The target was the interference protein with phage growth.

Target sequence: MDKEQLKKTIYDYVKEYKEIPIYQLEDLFEEINHDYIGRTSITHDKDENIVFWSGWNKITMFALIELVKSEQLDLVYRGRFVMRYLLDGRVPNLPLAICYPEDGQQTDVPSWVPMVLRINKEEKIK

Starting nanobody, numbered sequentially along the chain: QVQLQESGGGLVQAGGSLRLSCAASGNTSSIYYMGWYRQAPGKEREFVAAIFGGELSAYADSVKGRFTISRDNAKNTVYLQMNSLKPEDTAVYYCASDLERYWGQGTQVTVSS

Here is the predicted structure of the unmutated complex.
Amino acid sequence: MDKEQLKKTIYDYVKEYKEIPIYQLEDLFEEINHDYIGRTSITHDKDENIVFWSGWNKITMFALIELVKSEQLDLVYRGRFVMRYLLDGRVPNLPLAICYPEDGQQTDVPSWVPMVLRINKEEKIK
Amino acid sequence: QVQLQESGGGLVQAGGSLRLSCAASGNTSSIYYMGWYRQAPGKEREFVAAIFGGELSAYADSVKGRFTISRDNAKNTVYLQMNSLKPEDTAVYYCASDLERYWGQGTQVTVSS
């Protein structure tokens, strides 16, 4: 599946479910037989020790990033989803981040921040 | 109509550091992201790191913790700081932009043991 087809498929899935943890996209990928496994991580651009996700290949990661950058999806921190991640155990092999960094470097230990995907609603106006 | 110019490659001993630069020129207002790929002789080109405006970066796991990508928006330049270099990092490093549509000419990095 090429990246543009993958992006549309991800978008429609998130639209259907409204608000999901990142790992839930793996259920979609399994359903459509998309090979997502790889060795790419996405991080905060100001602090590479703040990891948002890992374990996917480049094409899959870039598809997600492009949807966020084009303001079709939001990637946001939602504290209540921490428990959902932990109960399902589908998390990066990294410590959970103590706080979400707002500006600049805060950690010297690679840490994972549990994020949520949702549709960028009417606020992403043209 | 974007030109990408890499610089900063060279020969370095294992454990050393290099800083690569990629300056973008031309119609840069449409540049979505900038990043680095590398290709060793006889191997396929592989992703190294990318920086996306709006707070996201991506790294290949093989370089995470050793390489850091950063951006100077005023100069339309991205940097790849490469620390703790290993012989396995020997490759031609290419700058790429805009969904891999624009490519630089490459800069050689050679890490000797």
């Amino acid at each position: 599946m090429d990246k543009e087809q993958l992006k549309k498929t991800i978008y429609d899935y998130v639209k259907e479910y409204k608000e999901i943890p990142i790992y839930q996209l793996e259920d979609l990928f399994e359903e459509i037989n998309h090979d997502y496994i790889g060795r790419t991580s996405i991080t905060h651009d100001k602090d590479e020790n703040i990891v948002f996700w890992s374990g996917w290949n480049k094409i899959t990661m870039f598809a997600l990033i492009e949807l966020v950058k084009s303001e079709q999806l939001d990637l946001v921190y939602r504290g209540r989803f921490v428990m959902r991640y932990l109960l399902d155990g589908r998390v990066p092999n990294l410590p959970l981040a103590i706080c979400y960094p707002e500006d600049g470097q805060q950690t010297d230990v690679p840490s994972w921040v549990p994020m949520v995907l949702r549709i960028n609603k009417e606020e992403k106006i043209k | 109509q974007v030109q990408l110019q890499e610089s900063g490659g060279g020969l370095v001993q294992a454990g050393g550091s290099l800083r690569l630069s990629c300056a973008a020129s031309g119609n840069t207002s449409s540049i979505y992201y900038m990043g680095w790929y590398r290709q060793a002789p006889g191997k396929e080109r592989e992703f190294v790191a990318a920086i996306f405006g709006g707070e996201l970066s991506a790294y290949a796991d093989s370089v995470k913790g050793r390489f850091t990508i950063s951006r100077d928006n005023a100069k339309n330049t991205v940097y790849l700081q490469m620390n703790s270099l290993k012989p396995e990092d020997t490759a031609v490093y290419y700058c790429a932009s805009d969904l891999e549509r624009y490519w630089g000419q490459g800069t050689q990095v050679t890490v000797s043991s």

All structures and binding effects here, however plausible, were computed rather than measured.

The first mutant was Phe52→Met in the binder's CDR2, where the ring lay against Phe62, Ile65 and Lys69 on a target helix. The predicted verdict was greatly reduced binding relative to the parent, meaning the best design so far. No reliable pose emerged, suggesting that a flexible chain could not replace a broad, flat ring there.

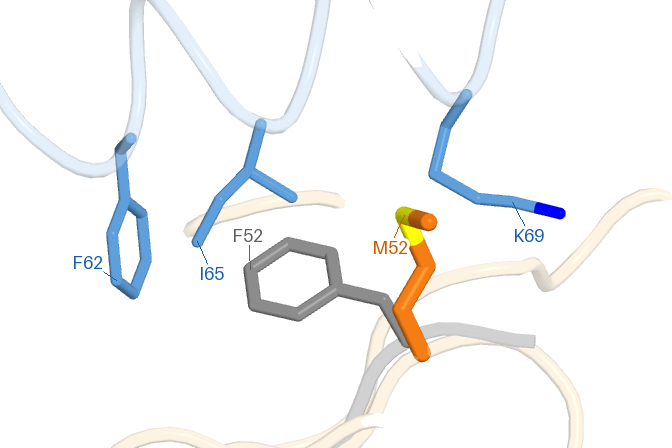
Phe52→Met overlaid on the parent's pose near target Phe62, Ile65 and Lys69, with the old side chain gray, the new one orange and target residues blue. In every panel, a dashed line is a polar contact in that particular model; the description keeps to bonds found in a majority of the models.

Ser57→Leu changed a CDR2 residue that paired its backbone with target Thr43 and rested against Asp45. This mutant's predicted binding underperformed the parent's. Leucine kept the pairing and reached target Glu48, but binder Ile51 lost Asp45 and binder Tyr59 lost Thr43. A bulky hydrophobic group between two acids probably displaced its neighbors.

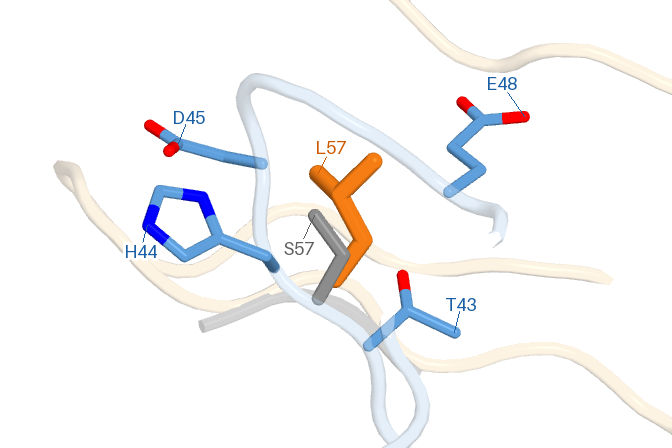
Ser57→Leu beside target Thr43, Asp45 and Glu48.

Leu56→Gln altered the CDR2 side chain nestled against the target's own Phe52, Ile65 and Val68. Modelled binding under this swap was severely impaired, and the complex could not be placed with confidence. The patch was hydrophobic, so an amide would likely have shed water without finding hydrogen-bond partners.

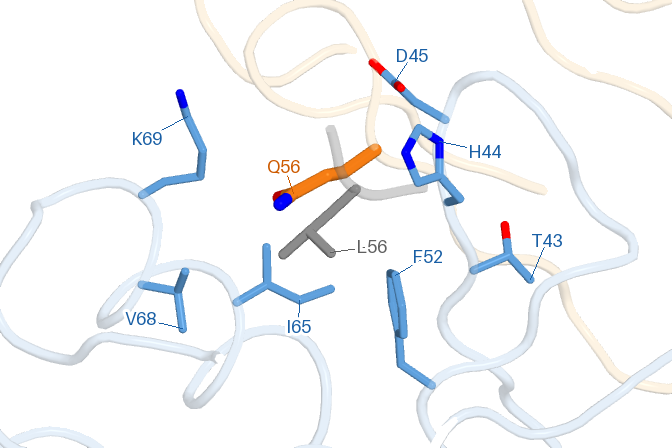
Leu56→Gln overlaid on the parent's pose near target Phe52, Ile65 and Val68.

Tyr33→Arg + Phe52→Trp + Leu56→Ile combined a CDR1 position touching target Phe62 with the two CDR2 residues flanking target Ile65. Compared with the parent, they produced far looser predicted binding. There was no trustworthy pose to inspect. A charge beside Phe62 or altered branching at 56 could have been costly, but no single swap could be blamed.

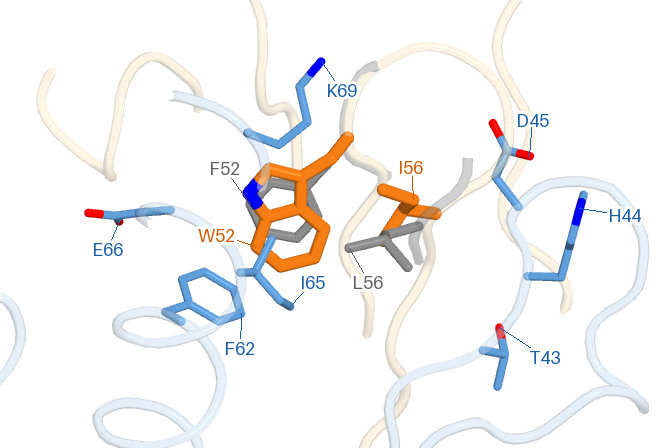
Leu56→Ile and Phe52→Trp overlaid on the parent's pose near target Phe62, Ile65 and Lys69.

Ala58→Glu replaced a CDR2 methyl group that only grazed the target's Thr40–Ile42 strand and helical Phe62 and Ile65. The model expected binding to fall sharply, and it found no convincing arrangement. Alanine's light contacts probably reflected a cramped space between strand and helix, with no room for a longer, charged group.

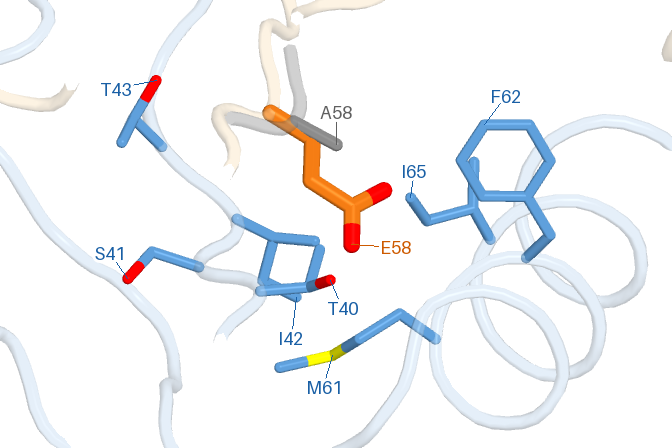
Ala58→Glu overlaid on the parent's pose among target Thr40, Ser41, Ile42, Phe62 and Ile65.

Leu56→Phe returned to the binder residue lying on target Phe52, Ile65 and Val68. The computed verdict was improved binding, and this mutant became the parent. The ring retained those partners and also reached target Leu75, apparently filling the hydrophobic pocket more completely than leucine had.

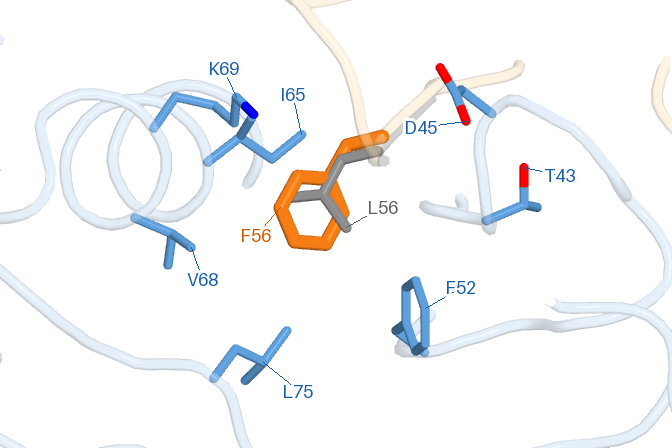
Leu56→Phe with target Phe52, Ile65, Val68 and Leu75.

Glu55→Asn changed a CDR2 residue that hydrogen-bonded to target Asp45 through its backbone. The mutant's predicted binding fell far short of the parent's, with no dependable pose. The contacts did not explain this, since asparagine could offer the same backbone groups. Its different conformational preferences may have disturbed the turn after the binder's Gly53 and Gly54.

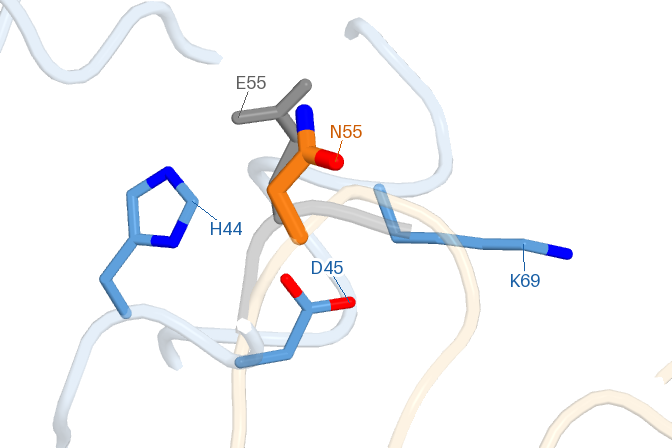
Glu55→Asn near target His44, Asp45 and Lys69.

Tyr59→Lys removed a CDR2 ring that lay across target Thr43 and Glu48 while its backbone paired with Ser41. Predicted binding was impaired. The pairing survived, lysine formed a salt bridge with Glu48, and binder Glu55 gained one with target Lys69, but the contact with Thr43 disappeared and binder Lys64 left Ser41. Ion pairs, perhaps weakened by surrounding water, seemed not to repay those losses.

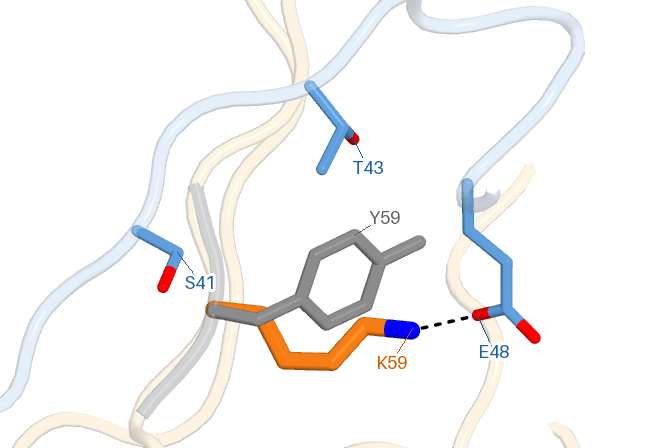
Tyr59→Lys beside target Ser41, Thr43 and Glu48.

Phe56→Leu + Leu99→Gly + Glu100→Asp reversed the pocket swap and shortened two CDR3 residues, Leu99 resting on target Glu66 and Glu100 bridging to target Lys58. Together they produced roughly equivalent predicted binding, so the parent stayed. Leu56 lacked the contacts with target Val68 and Leu75, Gly99 merely brushed target Lys3, and Asp100 kept the salt bridge. Since leucine alone had been inferior at 56, the CDR3 changes may have compensated.

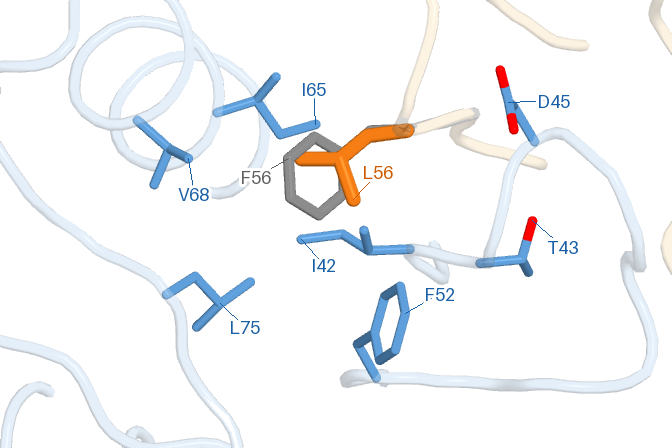
Phe56→Leu with target Phe52, Ile65, Val68 and Leu75.

Gly54→Phe + Ser57→Ala + Leu99→Tyr involved a glycine skimming target Asp45, the serine on target Thr43 and Asp45, and the leucine on target Glu66. The model expected binding to hold, and none was kept. Phe54 found no real partner, while Ala57 preserved the backbone pairing but released Asp45. Tyr99 met target Phe62 and hydrogen-bonded to Glu66, yet these additions brought no net benefit.

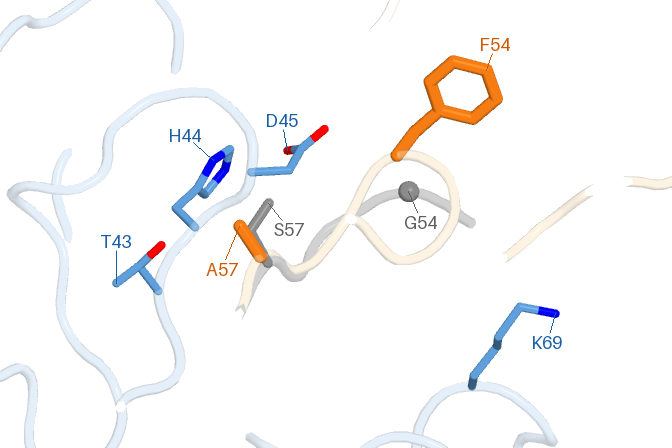
Ser57→Ala and Gly54→Phe near target Thr43, Asp45 and Lys69.

Leu99→Thr changed only the CDR3 residue against target Glu66. The predicted verdict was improved binding, making this the new parent. Threonine hardly reached target Lys3 or Glu66, and binder Ile51 lost target Asp45, so the contacts offered no explanation. Possibly a small polar residue let the glutamate stay better hydrated than leucine did.

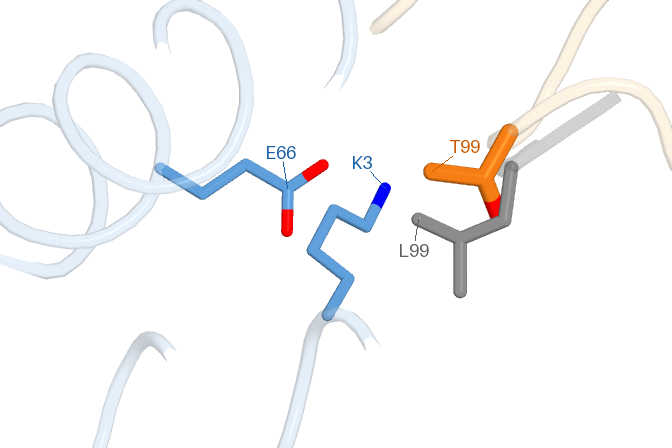
Leu99→Thr near target Lys3 and Glu66.

Phe52→Trp + Glu55→Leu + Ser57→Ala revised CDR2, where Phe52 now touched target Phe62 and Ile65, and the other two paired with target Asp45 and Thr43, respectively. This mutant's modelled binding outperformed the parent's, and all three swaps were carried forward. Tryptophan extended to target Lys69, both backbone pairings persisted, and binder Ile51 and Gly54 engaged Asp45. A broader ring and one less acid near Asp45 were both plausible benefits, though this mutant could not separate them. It did show that Trp52 could be accommodated, despite the earlier triple swap.

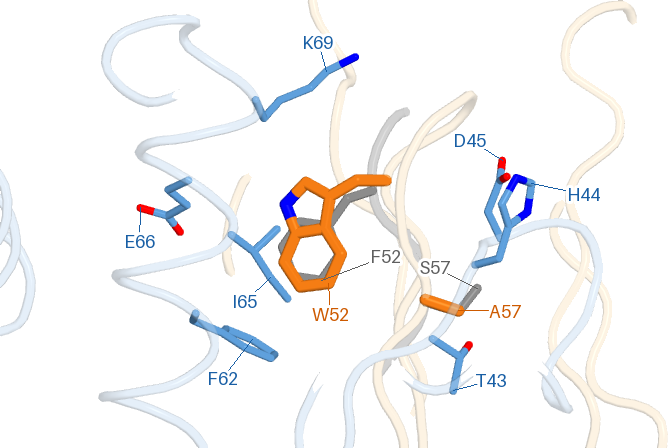
Phe52→Trp and Ser57→Ala with target Thr43, Asp45, Phe62, Ile65 and Lys69.

Tyr33→Phe took the hydroxyl from the CDR1 ring on target Phe62. Predicted binding was essentially preserved, and the parent was retained. Phenylalanine made the same contact, although binder Tyr37 lost its hydrogen bond to target Lys58. The hydroxyl at 33 appeared dispensable.

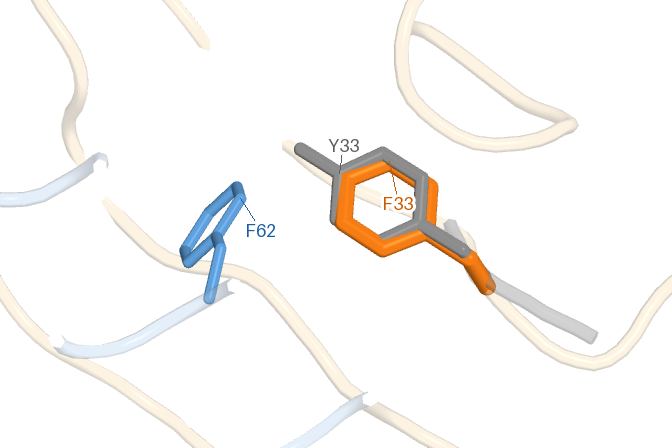
Tyr33→Phe against target Phe62.

Phe56→Tyr + Ala57→Lys + Thr99→Ser altered the pocket ring, the alanine paired with target Thr43, and the threonine near target Glu66. Against the parent, they produced much looser predicted binding. Lys57 gained a salt bridge to target Glu48 and Ser99 a hydrogen bond to Glu66, but Tyr56 lost target Ile65. Binder Ile51 and Tyr59 also lost Asp45 and Thr43, just as they had with Leu57. Crowding at 57 and a hydroxyl in the hydrophobic pocket were both suspects, neither tested alone here.

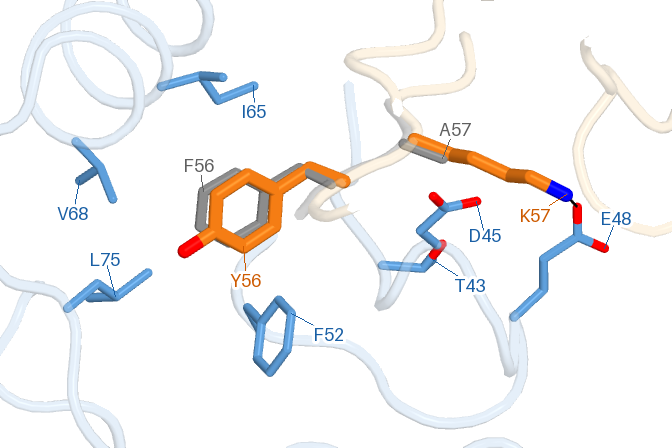
Phe56→Tyr and Ala57→Lys with target Thr43, Glu48, Phe52, Ile65, Val68 and Leu75.

Ala58→His put a ring where the binder's methyl sat lightly between target Ile42, Phe62 and Ile65. The model expected binding to drop steeply and could not settle on a pose. Glutamate and histidine differ in charge but are both much larger than alanine, so lack of space was the simplest inference.

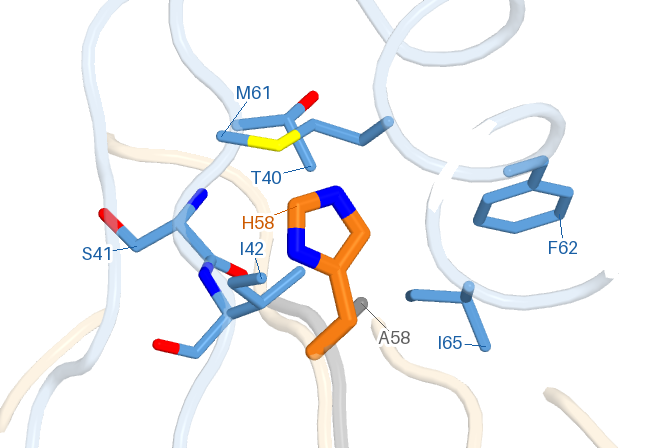
Ala58→His overlaid on the parent's pose among target Thr40, Ser41, Ile42, Phe62 and Ile65.

Tyr32→Asp replaced a CDR1 ring leaning on target Lys69. The computed verdict was improved binding, and the mutant took over as parent. Aspartate formed a salt bridge with the lysine, while the backbone of binder Gly54 switched its hydrogen bond from target Asp45 to Lys69. The acid probably helped hold the lysine's charged tip while binder Trp52 and Phe56 lay along its hydrocarbon stem.

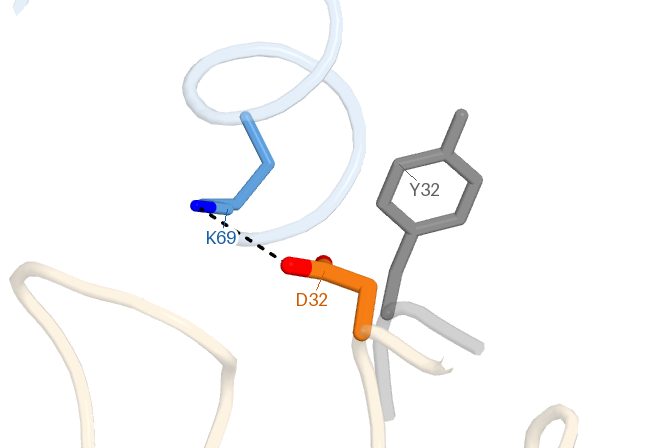
Tyr32→Asp beside target Lys69.

Trp52→Phe restored the binder's original ring where tryptophan spanned target Phe62, Ile65 and Lys69. The mutant's predicted binding underperformed the parent's. Phenylalanine no longer reached Lys69, and binder Gly54 and Phe56 lost it too, although Leu55 moved into contact. This isolated a contribution from tryptophan, whose larger surface seemed to organize the loop around that lysine.

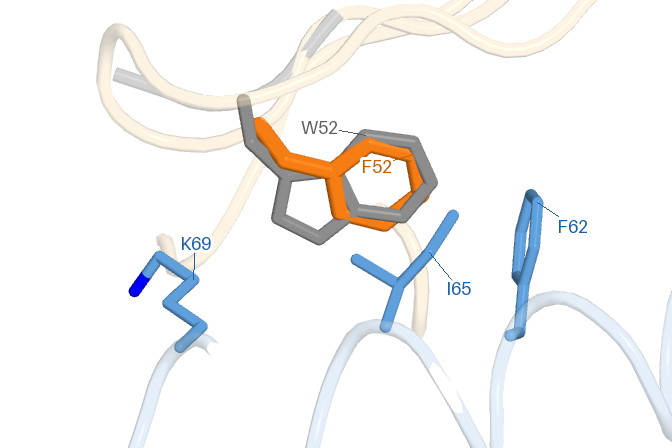
Trp52→Phe with target Phe62, Ile65 and Lys69.

Tyr59→Gln revisited the binder ring over target Thr43 and Glu48. Modelled binding under this swap was about the same, leaving the parent in place. Glutamine kept the backbone pairing with target Ser41 and hydrogen-bonded to Thr43, while binder Tyr37 lost its bond to target Lys58. Unlike lysine, it stayed engaged with Thr43, which may have mattered more than aromatic character.

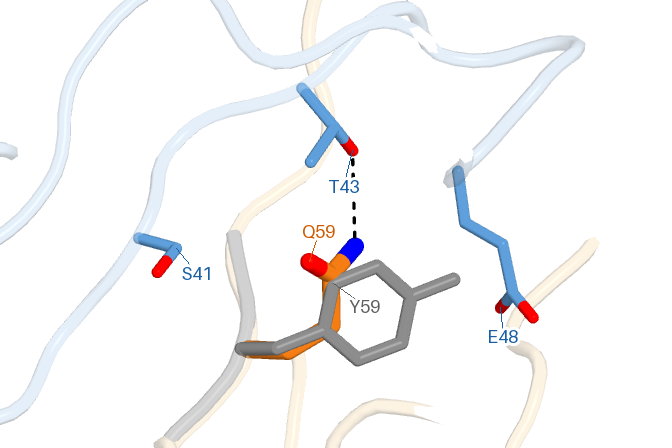
Tyr59→Gln beside target Ser41, Thr43 and Glu48.

Trp52→Asp put an acid in place of the binder ring covering target Phe62, Ile65 and Lys69. Compared with the parent, it produced far looser predicted binding. Aspartate still touched Lys69, but it gave up Phe62 and Ile65 and sat near the like charge of target Asp45. Binder Gly54 and Phe56 also let go of Lys69. Lost hydrophobic contact and repulsion probably both contributed.

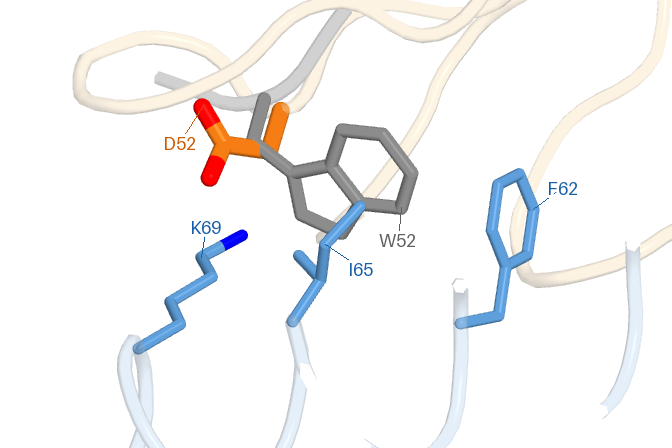
Trp52→Asp with target Phe62, Ile65 and Lys69.

The best design overall carried Tyr32→Asp + Phe52→Trp + Glu55→Leu + Leu56→Phe + Ser57→Ala + Leu99→Thr. Its modelled interface was confident, and its predicted binding was far better than that of the starting nanobody.

Final sequence: QVQLQESGGGLVQAGGSLRLSCAASGNTSSIDYMGWYRQAPGKEREFVAAIWGGLFAAYADSVKGRFTISRDNAKNTVYLQMNSLKPEDTAVYYCASDTERYWGQGTQVTVSS

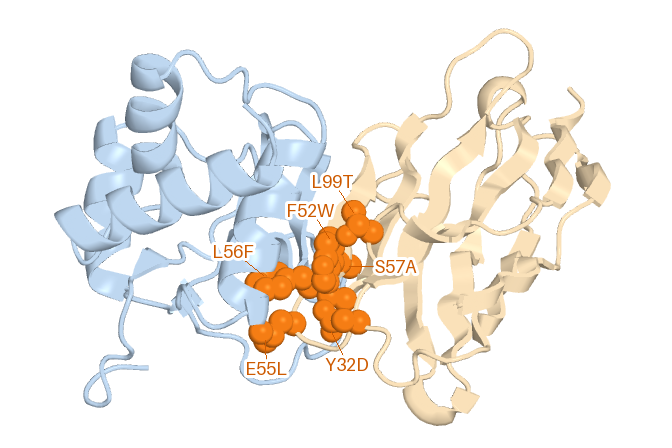
The whole final complex, with the target pale blue, the binder pale orange and side chains that differ from the start as orange spheres.

The predictions favored a binder that gripped the target's helix and neighboring strand together, chiefly through CDR2. The hydrophobic surface called for Trp52 across target Phe62, Ile65 and Lys69, and Phe56 reaching target Phe52, Val68 and Leu75. Either tyrosine or phenylalanine served at binder position 33. Along the strand and its flanking loops, binder residues 55, 57, 59 and 61 paired their backbones with target Asp45, Thr43, Ser41 and Arg39. Here the models preferred small side chains at 57 and 58, accepted leucine at 55, and allowed tyrosine or glutamine at 59.

Acids suited the target's lysines, with binder Asp32 facing Lys69 and Glu100 facing Lys58, while threonine was preferred to leucine at 99. Framework Tyr37 and Phe47 also lay against target Lys58, though neither was varied. The predictions argued against methionine or aspartate at binder position 52, glutamine at 56, asparagine at 55, bulk at 57 or 58, and lysines that gained a salt bridge to target Glu48 at the expense of contact with the strand.